Researcher: The target is a DUF393 domain-containing protein from Alphaproteobacteria: MTKPARTRALYNSDCPVCNSEMCHYEAYAAEAGLPIAFDDLNKIDLAAWGVTEDDATRLLHVVHEGKLHIGFDAMLILWAQMPRYRLLARVFRLPILHQVSDWSYRHIVARIIYERHLRRKARAAVSAK

The starting binder is an antibody Fv: VH: QVQLVQSGAEVKKPGSSVKVSCKASGYISSLSAVHWVRQAPGQGLEWMGEILPDNGDTDYNQRFKGRVTITADESTSTAYMELSSLRSEDTAVYYCAREVYGKEGYTAIWGQGTLVTVSS VL: DIVMTQTPLSLSVTPGQPASISCRSSQSSPDYAVYDDLHWYLQKPGQSPQLLIYEVSNRASGVPDRFSGSGSGTDFTLKISRVEAEDVGVYYCMQKLEGLATFGQGTKLEIK

Predicted starting complex, target first:
Amino acid sequence: MTKPARTRALYNSDCPVCNSEMCHYEAYAAEAGLPIAFDDLNKIDLAAWGVTEDDATRLLHVVHEGKLHIGFDAMLILWAQMPRYRLLARVFRLPILHQVSDWSYRHIVARIIYERHLRRKARAAVSAK
Amino acid sequence: QVQLVQSGAEVKKPGSSVKVSCKASGYISSLSAVHWVRQAPGQGLEWMGEILPDNGDTDYNQRFKGRVTITADESTSTAYMELSSLRSEDTAVYYCAREVYGKEGYTAIWGQGTLVTVSS
Amino acid sequence: DIVMTQTPLSLSVTPGQPASISCRSSQSSPDYAVYDDLHWYLQKPGQSPQLLIYEVSNRASGVPDRFSGSGSGTDFTLKISRVEAEDVGVYYCMQKLEGLATFGQGTKLEIK
């Protein structure tokens, strides 16, 4: 009997890029029998995570071994749990690459994804009238 | 701020059991681990084990040979550590600790400690 | 079992001077680990321990920047750039590896 998942990722299925990427990881993890859980913020109660919906859409959240990681470090943790992506995690933890990637994630990538989320949310509200 | 409040000091006889509680005064994510750590008088810290409250998964220090049982009750925001077959060497202050992500970043909060005295 | 060895076990420092504490583990993190799960705690006299540094080099919330951590493999170091009177207490390193955690024996820091 395998132990319960000790790695859990929180993603936004309404973000097409985020959903595609995380669904790919989820399918790989299931095929490889890895103890990784993937929570869709649109389908679960965020109370267990202790974060707001706004925070969860801004940055990736990963809990590993009972400790929360956010942003690019969360991505590194998730990659390290999957044998196929471990080399990628190792490369991007190198000092200069890590610093550049972390900065780029926080100030460029995450902002674009979050702004597109807000536009999608605004369009959905108009359509649902 | 959220605090961890532990049950009061106890005096026990050798061979008996003790159950120490650790209650959160506010909200802490059920995905945050609860650690139990003890400190004998004049000695250093000794890790006893941990629990993930959301799924009940535990890890224990093998030095206790199954004498430790850690549980959590999410409905009351309380974790418990039970140590059985007590010996005089088990006289110590027992701490619970949880890792939290606050407004200004990551930290850990510790209970006030519970003195357990084992004497004949 | 992991054995964590701290040096020195006792340290007496003049206020304003730097201090350095070493922690050596009997076992390194696995090759696939992204980070070393190595942490530093301070227990001030009469208080519960408090987290100073997590994952080798990250300061916990509210910890002054005069505290820094470094290291890799089996060798880790906590540095205090300018020791203050409030820094007295016992410093512990702790490593968690494959679900099991072990504390070092502690380093008592005193003011000269």
């Amino acid at each position: 009997m395998t132990k319960p998942a000790r790695t859990r990722a929180l993603y936004n299925s309404d973000c097409p890029v985020c959903n595609s990427e995380m669904c790919h990881y989820e399918a790989y993890a299931a095929e490889a029998g890895l103890p990784i859980a993937f929570d869709d913020l649109n389908k679960i109660d965020l109370a267990a995570w202790g974060v707001t919906e706004d925070d969860a859409t801004r940055l990736l959240h990963v809990v590993h071994e009972g400790k929360l990681h956010i942003g690019f470090d969360a991505m590194l943790i998730l990659w390290a749990q999957m044998p196929r992506y471990r080399l990628l995690a190792r490369v991007f933890r190198l000092p200069i690459l890590h610093q550049v990637s972390d900065w780029s994630y926080r100030h460029i990538v995450a902002r674009i994804i979050y702004e597109r989320h807000l536009r999608r949310k605004a369009r959905a509200a108009v359509s649902a009238k | 701020q959220v605090q961890l409040v532990q049950s009061g000091a106890e005096v026990k006889k050798p061979g008996s059991s003790v159950k120490v509680s650790c209650k959160a005064s506010g909200y802490i994510s059920s995905l945050s681990a609860v650690h139990w750590v003890r400190q004998a008088p004049g000695q250093g810290l000794e890790w006893m084990g941990e629990i993930l409250p959301d799924n009940g998964d535990t890890d224990y220090n093998q030095r206790f040979k199954g004498r430790v049982t850690i549980t959590a009750d999410e409905s009351t925001s309380t974790a418990y550590m039970e140590l059985s077959s007590l010996r005089s060497e088990d006289t110590a202050v027992y701490y619970c600790a949880r890792e939290v992500y606050g407004k200004e970043g990551y930290t850990a909060i510790w209970g006030q400690g519970t003195l357990v005295t084992v004497s004949s | 079992d992991i054995v964590m060895t701290q040096t020195p076990l006792s340290l007496s420092v003049t206020p304003g001077q730097p201090a350095s504490i070493s922690c050596r583990s009997s076992q390194s993190s696995p090759d696939y680990a992204v980070y070393d799960d190595l942490h530093w705690y301070l227990q001030k006299p009469g208080q519960s321990p408090q987290l100073l540094i997590y994952e080798v080099s990250n300061r916990a919330s509210g910890v002054p920047d005069r505290f820094s951590g470094s290291g890799s493999g089996t060798d880790f170091t906590l540095k205090i750039s300018r020791v203050e009177a409030e820094d007295v207490g016992v410093y512990y390193c702790m490593q968690k590896l494959e679900g099991l955690a072990t504390f070092g024996q502690g380093t008592k820091l005193e003011i000269k």

What does the site look like?

Modeller: The structures and outcomes here all come from computation, not experiment. Numbering runs sequentially along each chain, not by an antibody scheme. Heavy Leu31 rests against target Arg8, Ala48, Trp49 and Val63, while acidic CDR-H2 residues pair with target Arg6 and Arg8. CDR-H3 meets the target strand carrying Lys67 and Leu68, and CDR-L1 reaches the helical target residues Leu76, Ile77, Arg86 and Arg93.

Researcher: What does heavy Y106N do?

Modeller: It is predicted to stabilize the complex and becomes the running best. In CDR-H3, the tyrosine leans on target Lys67, whereas asparagine hydrogen-bonds to the backbone of target Leu68. A short amide probably suits this accessible strand backbone. Light Lys96 also gains a salt bridge to target Glu65.

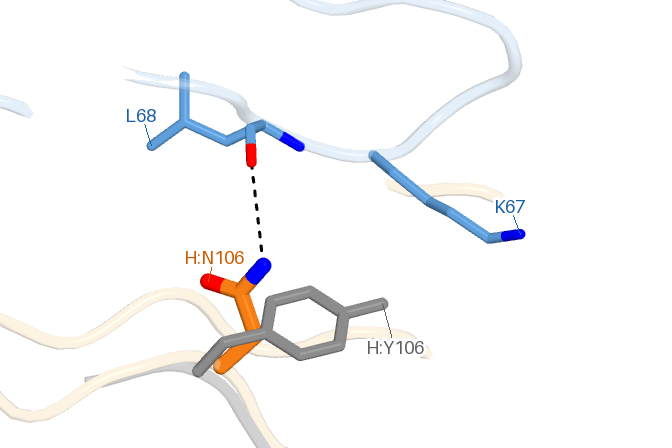
Heavy Y106N is shown with the old side chain gray, the new one orange, and target Lys67 and Leu68 blue. The close-ups each come from a single predicted structure, whose polar contacts are dashed; the text counts only contacts that most of the models share.

Researcher: Building on that, heavy S29I + light Y32H?

Modeller: The pair is predicted to destabilize the complex. Heavy Ser29 hydrogen-bonds to the backbone of target Ala48, and isoleucine trades that for contact with target Trp49 and Gly50. The histidine, like the tyrosine, touches target Arg86. The lost bond may matter, but neither substitution is isolated.

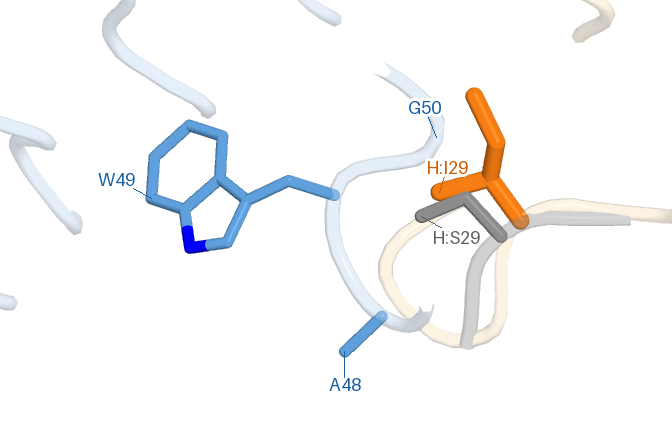
Heavy S29I appears with target Ala48, Trp49 and Gly50.

Researcher: What about heavy D54Y?

Modeller: A large destabilization is predicted. In CDR-H2, the aspartate forms a salt bridge with target Arg8, which a bulky, neutral ring cannot replace. That explanation is an inference, since the variant cannot be placed reliably.

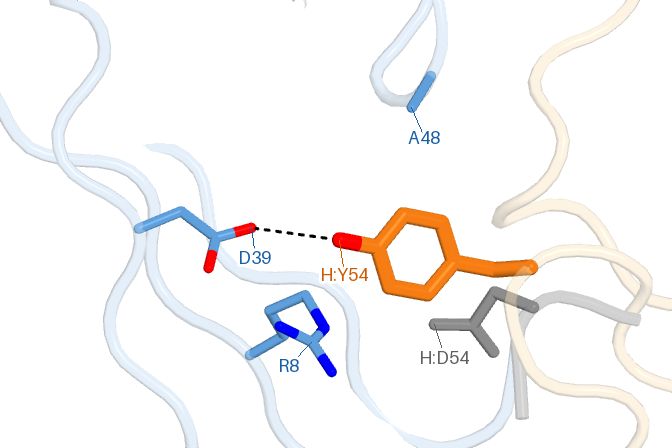
Heavy D54Y is drawn with target Arg8, Asp39 and Ala48.

Researcher: And light D31E?

Modeller: Predicted stability is essentially unchanged, so the aspartate stays. It only grazes target Arg90 and Arg93, while the longer glutamate reaches Arg90 for a salt bridge. The cost of ordering a flexible side chain may offset the gain.

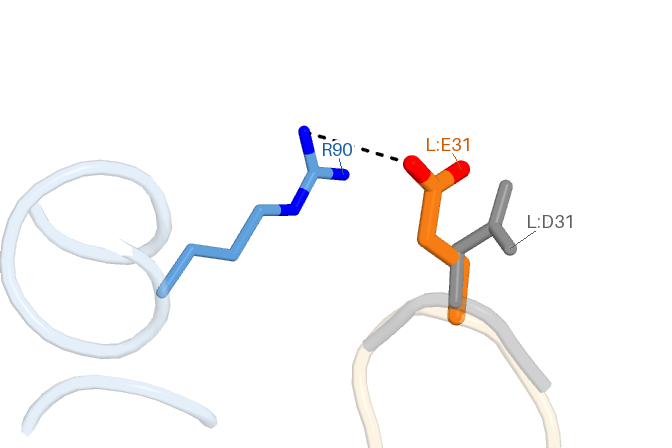
Light D31E is shown beside target Arg90.

Researcher: How does heavy S29F + heavy N106Y fare?

Modeller: It is predicted to destabilize the complex greatly, and no trustworthy arrangement emerges. Rings replace two small polar residues that bond to the target backbone at Ala48 and Leu68. One substitution undoes the earlier gain, but their shares cannot be separated.

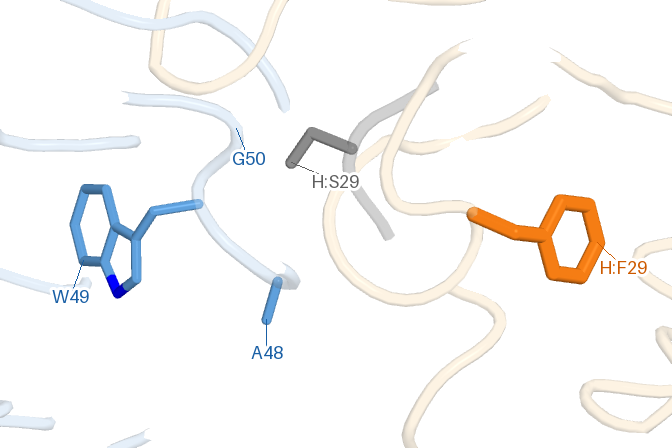
Heavy S29F is laid onto the earlier design's pose, with target Ala48, Trp49 and Gly50.

Researcher: What happens with light V34I?

Modeller: The prediction is about level, and valine stays. Valine touches target Leu76 and Ile77, and isoleucine touches target Leu76, Ala80 and Ala89. Both bond through their backbone to target Arg93. This nonpolar patch seems to accept either.

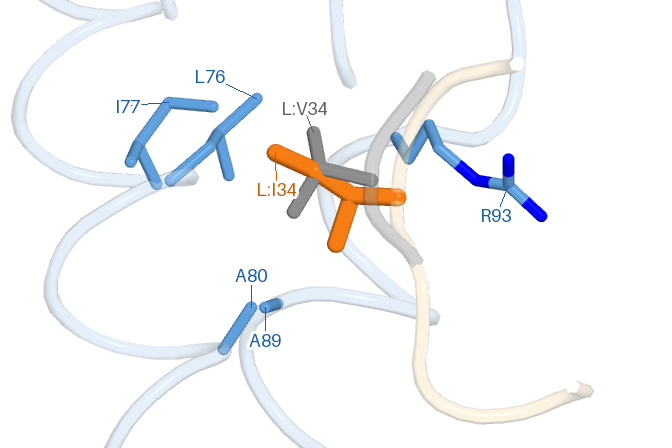
Light V34I appears with target Leu76, Ile77, Ala80, Ala89 and Arg93.

Researcher: And heavy Y27L + heavy S29T?

Modeller: No appreciable change in stability is predicted, and neither is kept. Leucine gives up the tyrosine's bonds to the backbone of target Ala47 and Ala48, while threonine preserves the serine's bond to Ala48. The tyrosine's contacts appear dispensable in this pairing.

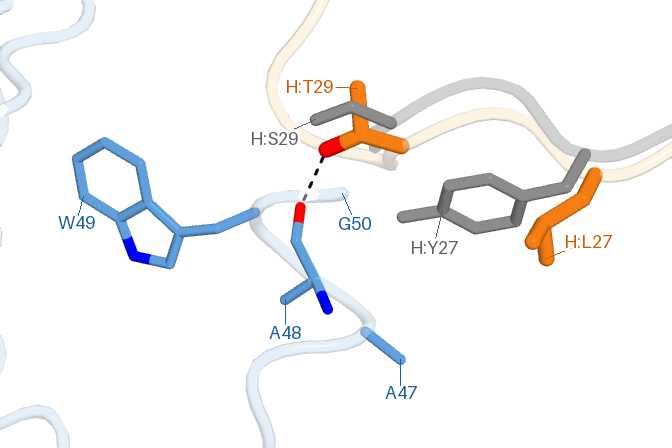
Heavy Y27L + heavy S29T is drawn with target Ala47, Ala48, Trp49 and Gly50.

Researcher: What does heavy L31Q do?

Modeller: It is predicted to destabilize the complex severely. Glutamine keeps the leucine's contacts with target Trp49 and Val63 but loses Arg8 and Ala48, and neighbouring heavy Ser30 loses its backbone bond to target Ala48. A polar amide probably suits this largely nonpolar niche poorly.

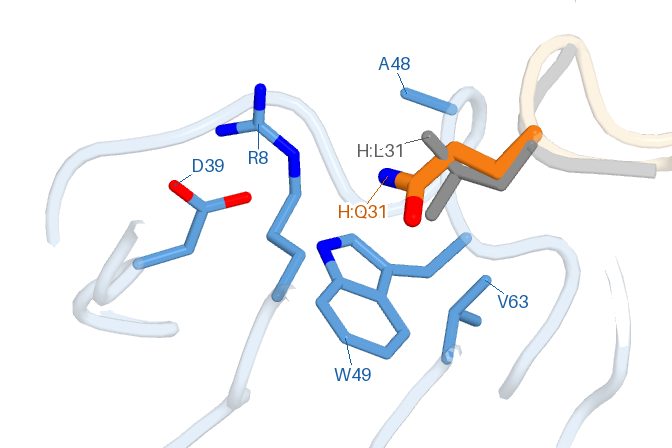
Heavy L31Q is shown with target Arg8, Asp39, Ala48, Trp49 and Val63.

Researcher: How about heavy T107V?

Modeller: Destabilization is predicted. Neither residue makes lasting contact with the target. Light Tyr35 swaps contact with target His69 for a bond to target Asp73, but the contacts do not clearly explain the result.

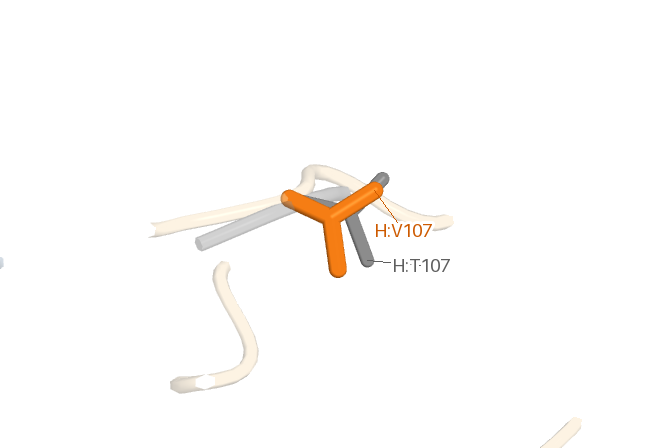
Heavy T107V is shown with no target residue near enough to draw.

Researcher: And heavy Y27M + heavy L31V?

Modeller: Together they are predicted to destabilize the complex. Methionine drops the tyrosine's contacts, valine no longer reaches target Arg8 and Ala48, and heavy Asn106 loses its bond to target Leu68. Since heavy position 27 tolerates leucine in an earlier trial, the shorter valine is the likelier cause, though unproven.

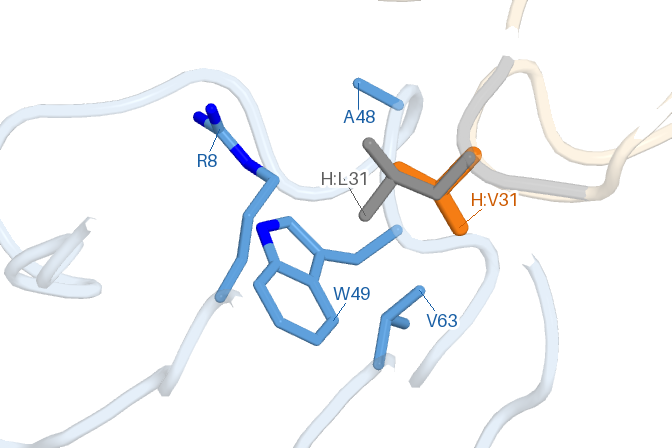
Heavy L31V appears with target Arg8, Ala48, Trp49 and Val63.

Researcher: What of heavy L31Q + light Y35H?

Modeller: The prediction is a large destabilization, with no dependable structure. The light tyrosine lies against target His69 and Ile77 beforehand. Heavy L31Q is already very costly alone, so the histidine's effect is unknown.

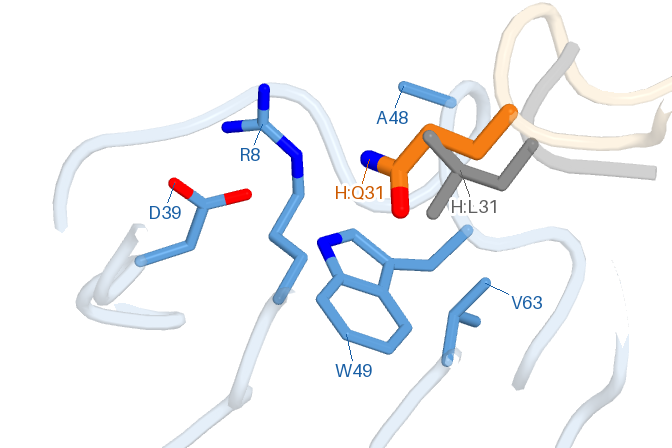
Heavy L31Q is drawn with target Arg8, Asp39, Ala48, Trp49 and Val63.

Researcher: How about heavy A33Q + light Y32F?

Modeller: This pair is predicted to stabilize the complex, and both join the running best. Alanine scarcely reaches target Glu65 and Gly66, whereas glutamine hydrogen-bonds to Glu65 and the Gly66 backbone. Phenylalanine keeps the tyrosine's contact with target Arg86. Heavy Glu99 also gains a salt bridge to target Lys67, and heavy Tyr101 a bond to the target Trp49 backbone, though a few other contacts go. The glutamine's reach is a plausible explanation, but neither substitution is tested alone.

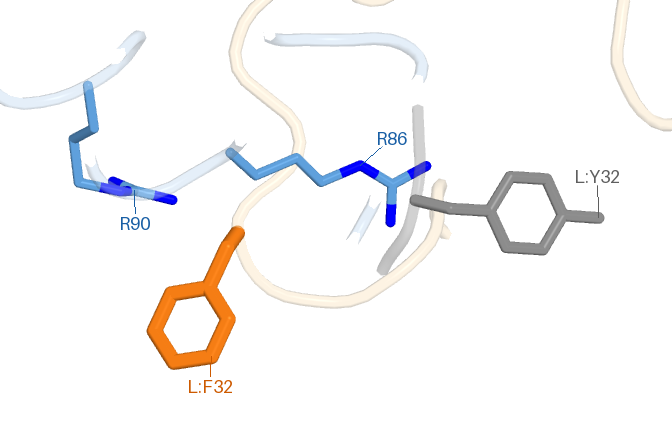
Light Y32F is shown with target Arg86 and Arg90, the old binder laid onto the new pose.

Researcher: From there, heavy D54Y + heavy V100I?

Modeller: A steep loss of stability is predicted, and the binder's placement is uncertain. Heavy Val100 has no persistent target contact to lose, so removing the aspartate's salt bridge to target Arg8 is again the likely cause.

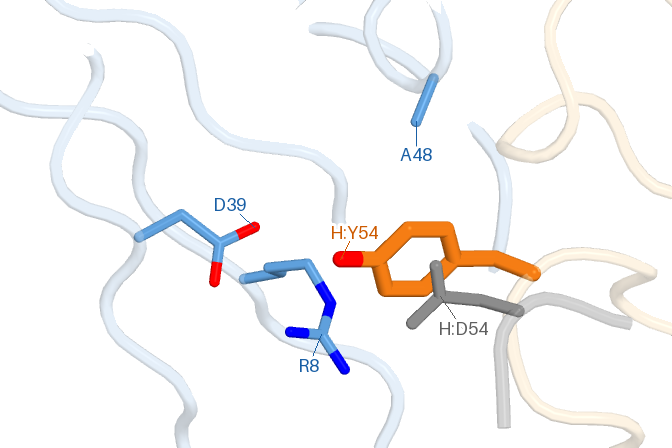
Heavy D54Y appears with target Arg8, Asp39 and Ala48.

Researcher: And light D37Y + light H39W?

Modeller: They are predicted to destabilize the complex sharply. Tyrosine keeps the aspartate's hydrogen bond to target His64 and removes a negative charge near target Glu65. Tryptophan, like histidine, only brushes target Lys67. Heavy Asp57 gains salt bridges to target Lys3 and Arg6, but heavy Leu31 loses target Val63 and heavy Gln33 no longer nestles against target Glu65. The larger rings may shift the heavy chain's fit.

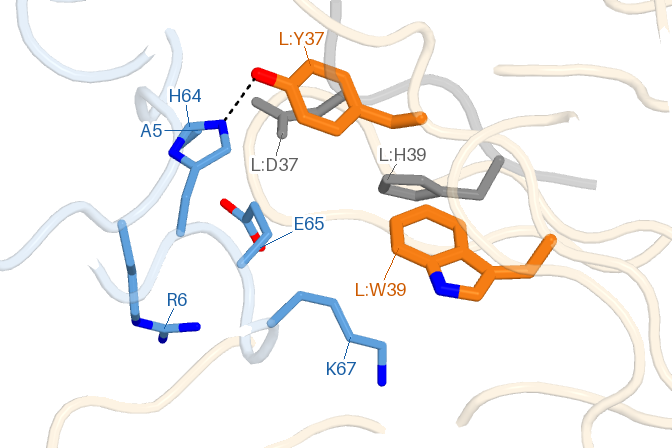
Light D37Y + light H39W is drawn with target Ala5, Arg6, His64, Glu65 and Lys67.

Researcher: What about heavy D54Y + heavy T58A?

Modeller: Strong destabilization is predicted, without a credible pose. Heavy Thr58 has no regular target partner, and the outcome matches the other trials in which tyrosine replaces the acid facing target Arg8.

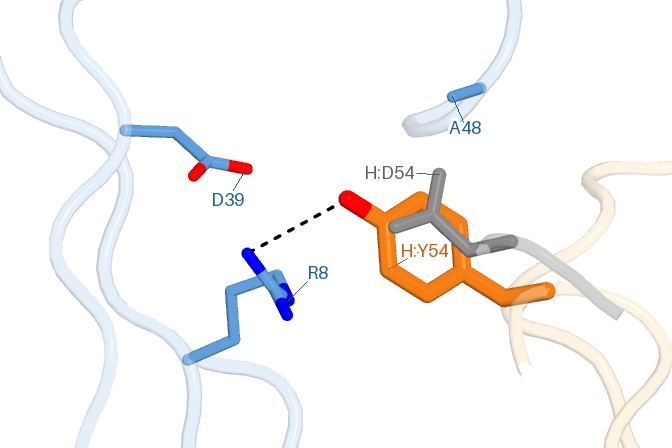
Heavy D54Y is shown beside target Arg8, Asp39 and Ala48.

Researcher: How does heavy D57L + light Y35F fare?

Modeller: It is predicted to destabilize the complex. Leucine keeps the aspartate's contact with target Pro4 and adds Arg6. Phenylalanine retains target Leu76 and Ile77 but loses the tyrosine's contacts with Ala80 and Arg93, and light Asp37 loses its bond to target His64. Either the missing hydroxyl or the missing charge could be responsible.

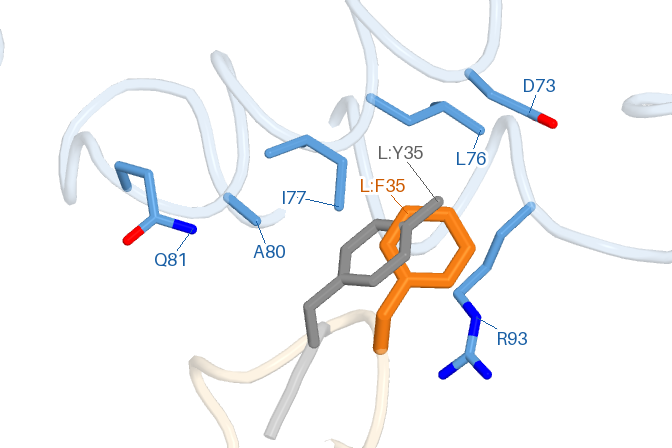
Light Y35F appears with target Asp73, Leu76, Ile77, Ala80, Gln81 and Arg93.

Researcher: And heavy Y27W + light Y54W?

Modeller: Predicted stability hardly moves, so neither is kept. The heavy tryptophan stays against target Gly50 but loses the bond to the target Ala47 backbone. The light one, in the framework, keeps target Lys67 and adds His69. Both may be tolerated, or their effects may cancel.

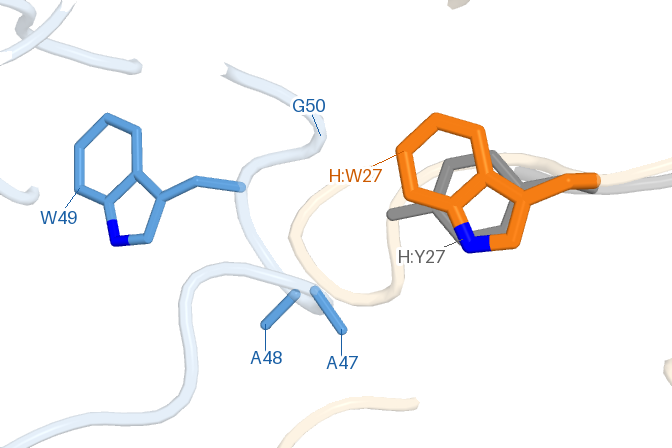
Heavy Y27W is drawn with target Ala47, Ala48, Trp49 and Gly50.

Researcher: Which design is best overall?

Modeller: The one carrying heavy A33Q + heavy Y106N + light Y32F. It is predicted to stabilize the complex greatly relative to the start, with moderate confidence in the modelled interface. Its sequence is: VH: QVQLVQSGAEVKKPGSSVKVSCKASGYISSLSQVHWVRQAPGQGLEWMGEILPDNGDTDYNQRFKGRVTITADESTSTAYMELSSLRSEDTAVYYCAREVYGKEGNTAIWGQGTLVTVSS VL: DIVMTQTPLSLSVTPGQPASISCRSSQSSPDFAVYDDLHWYLQKPGQSPQLLIYEVSNRASGVPDRFSGSGSGTDFTLKISRVEAEDVGVYYCMQKLEGLATFGQGTKLEIK

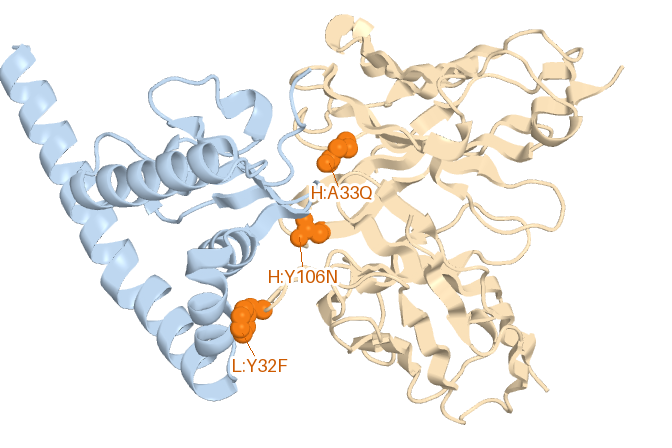
The final complex has the target pale blue, the binder pale orange, and side chains differing from the start as orange spheres.

Researcher: So what does this target want from a binder?

Modeller: The predictions favor leucine at heavy 31, against target Trp49 and Val63, and aspartate at heavy 54, facing target Arg8. They favor hydrogen bonds to the target backbone, from asparagine at heavy 106 and probably from glutamine at heavy 33 and a small hydroxyl side chain at heavy 29. On the target helices, they favor valine or isoleucine at light 34 and, more tentatively, phenylalanine or tyrosine at light 32 and tyrosine at light 35. Heavy 27 seems permissive.

They argue against glutamine at heavy 31, tyrosine at heavy 54 and valine at heavy 107. From paired substitutions only, they also disfavor shortening heavy 31, adding bulk at heavy 29, and placing large rings at light 37 and 39 together.